# Reshaping a nanobody against a Cryobacterium oxidoreductase

The target was a deazaflavin-dependent oxidoreductase of the nitroreductase family, from Cryobacterium.

Target sequence, possibly one domain of the protein: MSDFNEQIISEFRENNGHVTTAGFGSNLVLLHTTGARTGAERVSPVMSIRDGDAWLVVASAGGRPQHPAWYFNLLSHPETSIETPEGTVAVTATDLDGDEHARAWAKIIALAPGFAGYQERAVERRIPVLRLVRNA

Starting nanobody (VHH) sequence: QVQLVESGGGLVQVGGSLRLSCVVSGSIDVFYLLGWYRQAPGKRREMVADIDALQYTIYAGSVKGRFTISRDNAKKTSYLQMNNVKPEDTGVYYCRLYYASSYWGQGTQVTVSS

In silico complex, binder last:
């Protein structure tokens, strides 16, 4: 985890999810995942978009050719938690496909157009979008 | 309207260092991809390095270990720190921003002399 991510996590936790240092405002969640090899808990700041009562998170990894590690960890252990500005929420992740992915992607680039650039960079992969639904 | 202004180019001795800057102006969020490209005379424009809002970076193999890209989201500024420069680093360096479409700066000349 980079020094920048540690700074973001600390600011998020100290300021009720509001991250001003990097200009993210309240647009992030802290995604908790379990390392598939190690079992170690990991925390990743990721952009999220509300979708009704759910959250969309995007496995862009800056358009790199590989999916980020948290994507695979989340697929392996889809029941987890996210830290949000309103508190910690238990969620279950679903990797979207087909038309559902297409609709989610359209919503994402309408709100954050820079993500289209990440897909342009990621020529060998479609960038995954996961829907995180609050557990009952 | 998005505009990019590069600065910091010039003459540098082989093995020396130079720092380029790119200032982004306009009303945009931080979720853009920002990169540096270069073009030597008679060659195509090639990617040097780029960086996203969460500071994920990619470098061309020819500059890895010598150049460092960074960005300050609050200042809307990117930096390219060029260390241990070589003659093949000579060219016009362009800042590129991708936000729905690509925006390019005017370029800044870097000339590496022996």

The site on the target included a nonpolar patch around Phe24, a helix running from Pro113 to Arg121, and a loop carrying Gly62 and Arg64. Residues are numbered sequentially along each chain, not by an antibody scheme.

All structures and binding changes described here were computed predictions, not laboratory observations. Each design made one or more swaps in the current lead, the best nanobody up to that point.

## Tyr32Glu, Ala53Asn and Ala100Val

In the starting nanobody, Ala53 rested on target Phe24, Tyr32 grazed target Tyr118, and Ala100 brushed target Pro113 and Gly114. The triple swap underperformed in silico and was dropped. It gave no reliable pose, so contacts could not explain the loss.

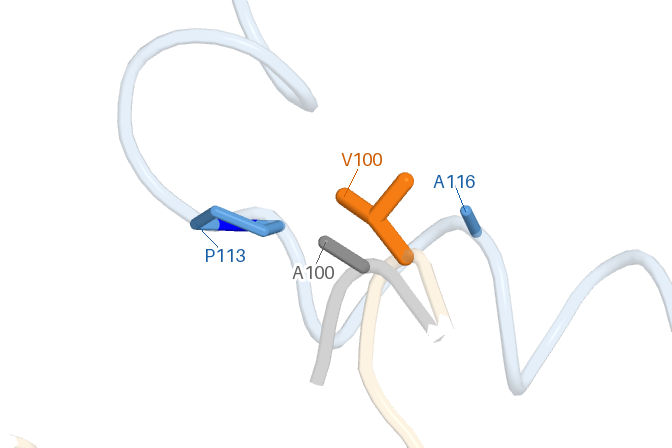
Ala100Val overlaid on the earlier pose, with the old side chain gray, the new one orange, and target Pro113 and Ala116 blue. Throughout, dashed lines are the polar contacts of just the one model drawn; the text follows the consensus of the predictions, so the two can differ.

## Arg96Asp

Arg96, in CDR3, had no lasting contact with the target. Reversing its charge was predicted to destabilize the complex, and the starting design remained the current lead. The variant could not be placed confidently; the arginine may have supported the nanobody's own loop structure.

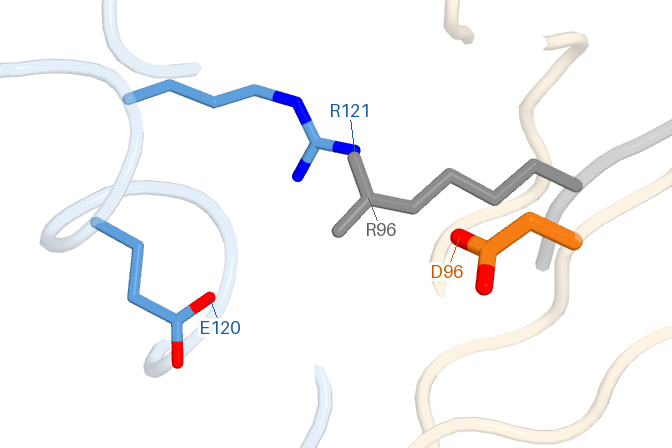
Arg96Asp, shown with target Glu120 and Arg121.

## Asp29Ile, Asp50Trp and Ala53Leu

Asp29 skimmed target Leu111, Ala112 and Pro113, Asp50 formed a salt bridge with target Arg121, and Ala53 met target Phe24. With three larger hydrophobic residues, the design was inferior by the score. Its pose was uncertain, and the missing acid beside the arginine was only one possible cause.

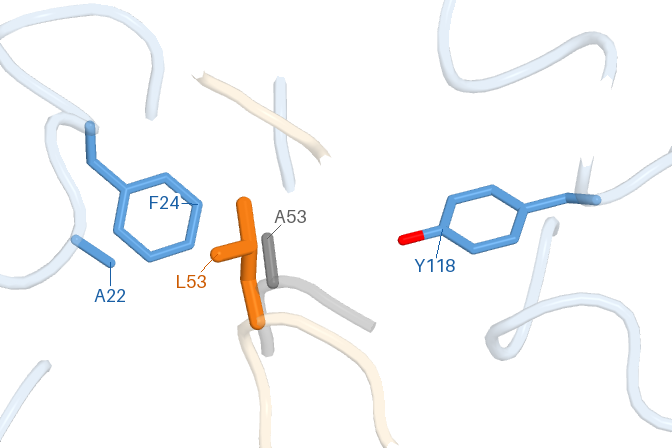
Ala53Leu, shown with target Ala22, Phe24 and Tyr118.

## Leu54Phe

Leu54, in CDR2, lay against target Phe24. With phenylalanine there, the nanobody was expected to be a much stronger binder, and it became the current lead.

The ring kept that contact and also reached target Ile8, Leu28, Pro45 and Val46. These residues formed a hydrophobic pocket, which the broad aromatic side chain probably filled more completely than leucine had.

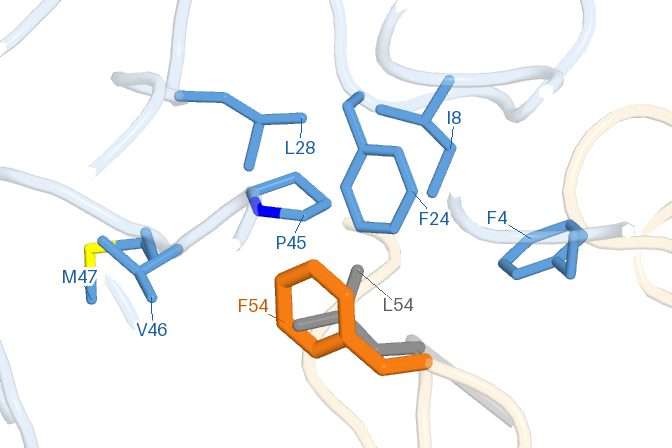
Leu54Phe among target Phe4, Ile8, Phe24, Leu28, Pro45, Val46 and Met47.

## Gln55Arg

The neighboring Gln55 leaned on target Phe4. Swapping it for arginine left the design about level in silico, so the change was not kept. Arginine made the same contact, suggesting that either long side chain could serve.

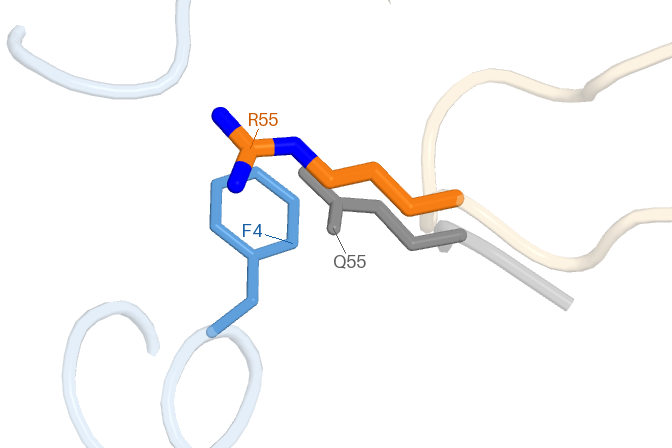
Gln55Arg beside target Phe4.

## Phe31Asn

Phe31, in CDR1, touched target Phe24, Asn27, Leu28, Met47 and Phe115, and shared a backbone hydrogen bond with target Gly114. Asparagine was predicted to stabilize the complex, and it joined Phe54 in the current lead.

Asn31 still touched target Met47 and Phe115, and added packing and hydrogen bonds with target Tyr118, which also bonded to the backbone of binder Tyr32. Binder Asp50 and Asp52 gained salt bridges to target Arg64, while Asp52 left target Gly62 and Tyr118. This polar network apparently outweighed the lost hydrophobic contacts.

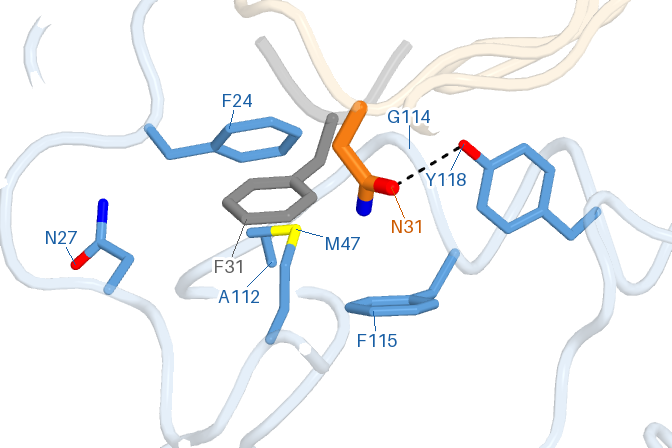
Phe31Asn, shown with target Phe24, Asn27, Met47, Phe115 and Tyr118.

## Ala53Ser

The methyl group of Ala53, in CDR2, sat against target Phe24. Serine underperformed in silico and was set aside. It only grazed that ring and its surroundings, and binder Val30 lost contact with target Gly23. A hydroxyl probably suited this nonpolar spot poorly.

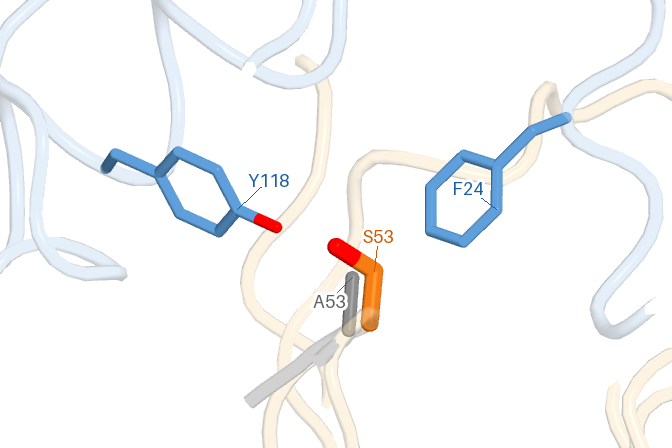
Ala53Ser near target Phe24 and Tyr118.

## Asp50Tyr, Tyr99Phe and Ser101Gln

Asp50 now paired with target Arg64 and Arg121, Tyr99 lay on target Pro113 and Gly114 with a backbone bond to Gly117, and Ser101 brushed target Gly117 and Glu120. The combined swaps were far inferior by the score.

Tyr50 touched target Arg121 but could form no salt bridge, Phe99 kept the packing without the backbone bond, and Gln101 made no steady contact. Binder Tyr56 and Ser102 also lost hydrogen bonds. These polar losses probably mattered, though no single swap could be blamed.

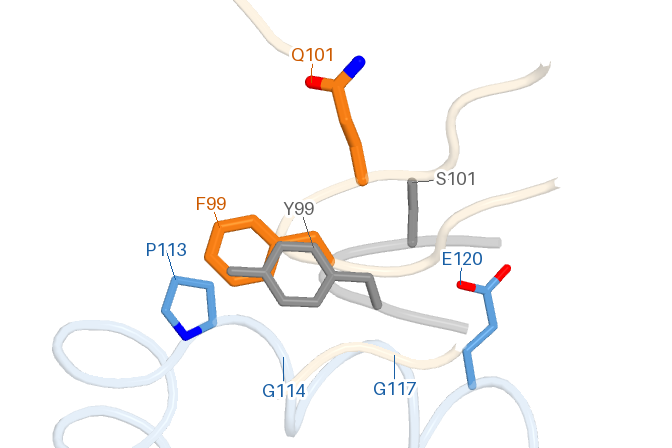
Tyr99Phe and Ser101Gln, shown with target Pro113, Gly114, Gly117 and Glu120.

## Asp50Arg

This design changed only Asp50, the partner of both target arginines. It was expected to be a much weaker binder. Arg50 put a positive charge against target Arg121, the pose shifted, and hydrogen bonds to target Arg64 and Glu120 disappeared. Repulsion between like charges was the likely cause, compounded by the missing salt bridges.

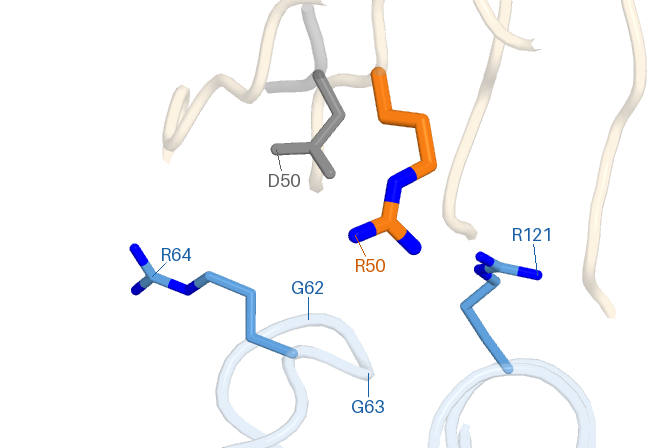
Asp50Arg, shown with target Gly62, Gly63, Arg64 and Arg121.

## Asp29Thr, Tyr32Lys and Ile51Tyr

Asp29 and Ile51 made glancing contact with target Pro113 and Arg64, respectively, while the Tyr32 backbone bonded to target Tyr118. Together the swaps were predicted to destabilize the complex severely. No dependable pose emerged to show why.

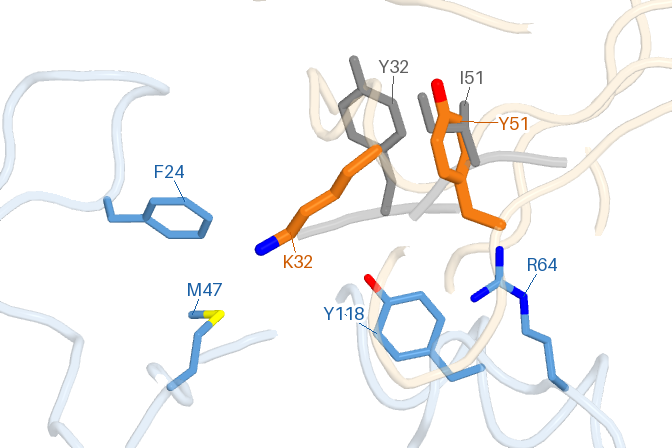
Tyr32Lys and Ile51Tyr overlaid on the earlier pose, with target Phe24, Met47, Arg64 and Tyr118.

## Tyr32Ser, Leu33Val and Tyr98Glu

Tyr32 supplied that same backbone bond, Leu33 nestled among target Gly62, Arg64, Tyr118 and Arg121, and Tyr98 covered target Gly117 and Arg121. This design underperformed by a wide margin in silico. Shrinking all three side chains may have removed useful packing, but the pose was too uncertain to tell.

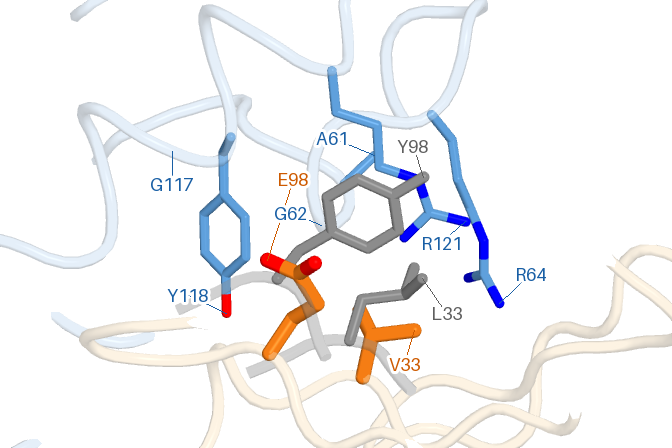
Leu33Val and Tyr98Glu, shown with target Gly62, Arg64, Gly117, Tyr118 and Arg121.

## Leu33Ile

Leu33, lying between the target's Arg64 loop and Tyr118 helix, was swapped for its isomer. The result was far inferior by the score, so leucine stayed.

Ile33 touched target Tyr118 and Arg121 but no longer reached the loop. The salt bridges to target Arg64 vanished, as did the backbone bond from binder Tyr32. Branching closer to the backbone, a feature shared with valine, probably fitted this space poorly.

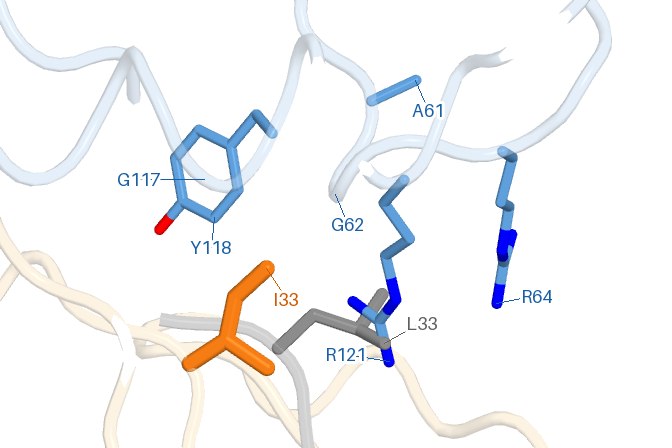
Leu33Ile, shown with target Gly62, Arg64, Tyr118 and Arg121.

## Phe54Arg

Phe54 occupied the hydrophobic pocket beside target Phe24. With arginine instead, the nanobody was expected to bind far more weakly. Arg54 touched target Phe24 and Pro45 and bonded to the latter's backbone, but lost target Ile8, Leu28 and Val46. Binder Asn31 lost contacts too. The new hydrogen bond seemingly could not offset placing a charge in nonpolar surroundings.

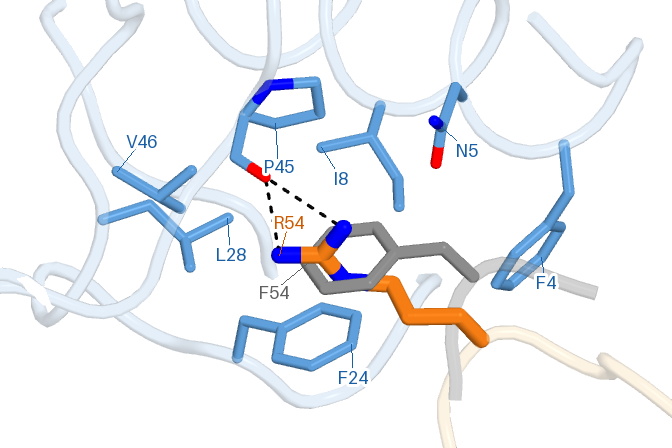
Phe54Arg among target Ile8, Phe24, Leu28, Pro45 and Val46.

## Ala100Met

Ala100, in CDR3, rested on target Pro113. Methionine was predicted to destabilize the complex greatly. It touched the same proline, while binder Val30 lost target Gly23 and binder Asn31 lost a hydrogen bond to target Tyr118. The extra bulk may have nudged CDR1 out of place.

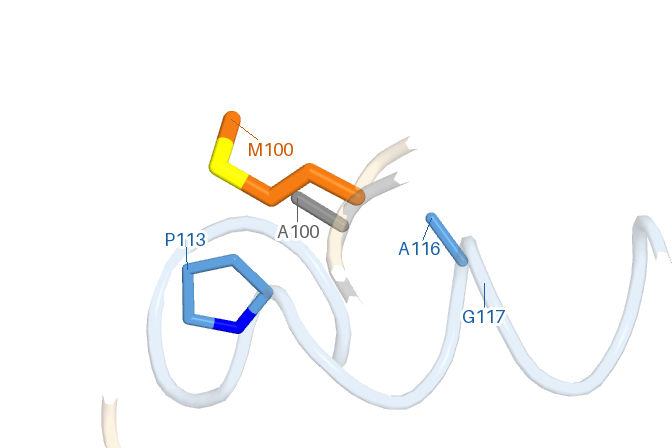
Ala100Met near target Pro113, Ala116 and Gly117.

## Ile51Arg

Ile51, in CDR2, scarcely reached target Arg64. The arginine design fell far short of the current lead in silico and had no trustworthy pose. Contacts offered no explanation, although isoleucine may have braced the loop from inside the nanobody.

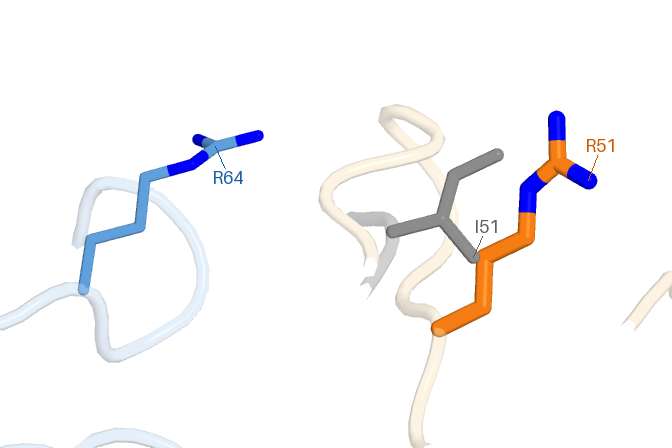
Ile51Arg, shown with target Arg64.

## Asp50Asn, Gln55Arg and Ile58Glu

Within CDR2, Asp50 bridged to target Arg64 and Arg121, Gln55 touched target Phe4, and Ile58 lay against target Arg64. The triple swap was far superior by the score and became the current lead.

Glu58 kept the packing on target Arg64 and formed a salt bridge with target Arg121, which Asn50 now only grazed. Arg55 stayed on target Phe4, and binder Tyr56 traded hydrogen bonds for packing on target Arg64. The acid may have been better placed at position 58. Gln55Arg alone had been neutral in an earlier lead, but the gain could not be assigned to any one swap.

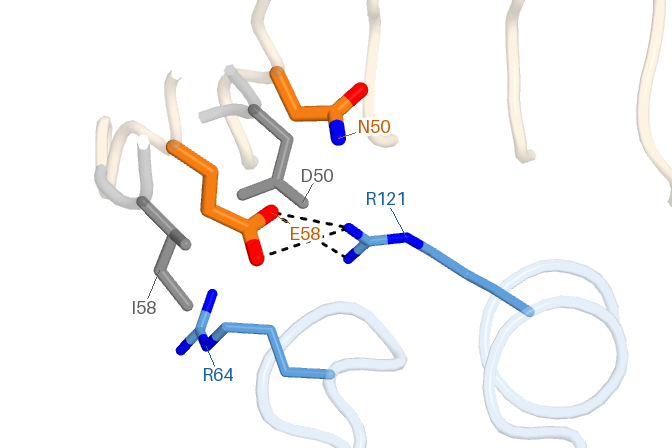
Ile58Glu and Asp50Asn, shown with target Arg64 and Arg121.

## Ala53Leu, Tyr98Leu and Ser101Gly

Ala53 touched target Phe24, Tyr98 lay over target Gly117 and Arg121, and Ser101 skimmed target Gly117 and Glu120. The new design was expected to be a weaker binder and was not kept. Both leucines preserved the old contacts, but binder Val30 lost target Phe24, and binder Ser102 lost its hydrogen bonds to target Glu120. Gly101, which made no steady contact, might have loosened CDR3, though its effect was not isolated.

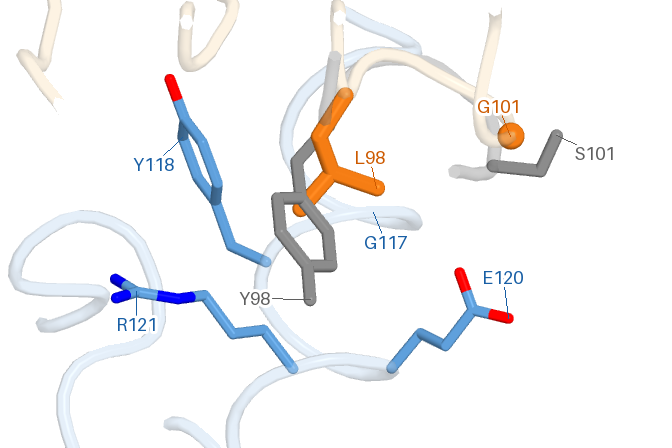
Tyr98Leu and Ser101Gly, shown with target Gly117, Tyr118, Glu120 and Arg121.

## Asp52Trp, Tyr99Arg and Ser101Gly

Asp52 held a salt bridge to target Arg64, Tyr99 engaged target Pro113, Gly114 and Gly117, and Ser101 lightly touched the same helix. The design underperformed heavily in silico. Its pose was unresolved, but removing an acid and adding a positive charge plausibly clashed with this arginine-bearing site.

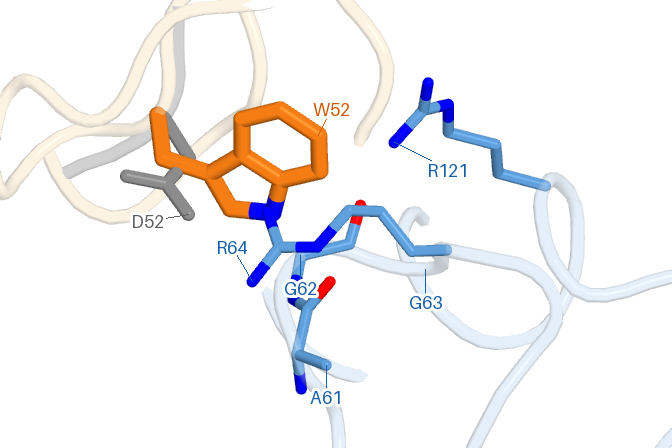
Asp52Trp overlaid on the earlier pose, with target Ala61, Gly62, Gly63, Arg64 and Arg121.

## What the predictions favored

The best design carried Phe31Asn, Asp50Asn, Leu54Phe, Gln55Arg and Ile58Glu. It had a confidently modelled interface and was expected to be a much stronger binder than the starting nanobody.

Final sequence: QVQLVESGGGLVQVGGSLRLSCVVSGSIDVNYLLGWYRQAPGKRREMVANIDAFRYTEYAGSVKGRFTISRDNAKKTSYLQMNNVKPEDTGVYYCRLYYASSYWGQGTQVTVSS

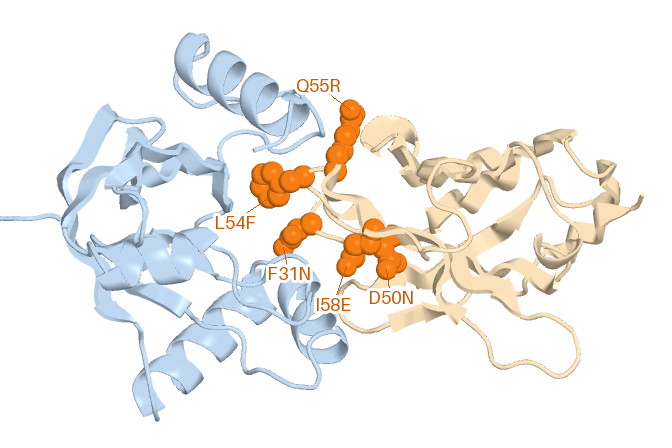
The whole final complex, with the target pale blue, the nanobody pale orange, and side chains that differ from the start as orange spheres.

At the target's hydrophobic patch, the predictions favored an aromatic ring at binder position 54 with a small alanine at 53. Near target Tyr118, they favored a hydrogen-bonding asparagine at 31 and leucine at 33. Target Arg64 and Arg121 were best matched by acids at binder positions 52 and 58, alongside a neutral asparagine at 50. Binder Tyr98, Tyr99 and Ser102 held the target helix, while position 55 accepted either glutamine or arginine.

The predictions disfavored arginine at binder positions 50, 51 and 54, aspartate at 96, a hydroxyl at 53, branching near the backbone at 33, and extra bulk at 100. Even positions with little target contact, such as 51 and 96, could not be assumed free to change.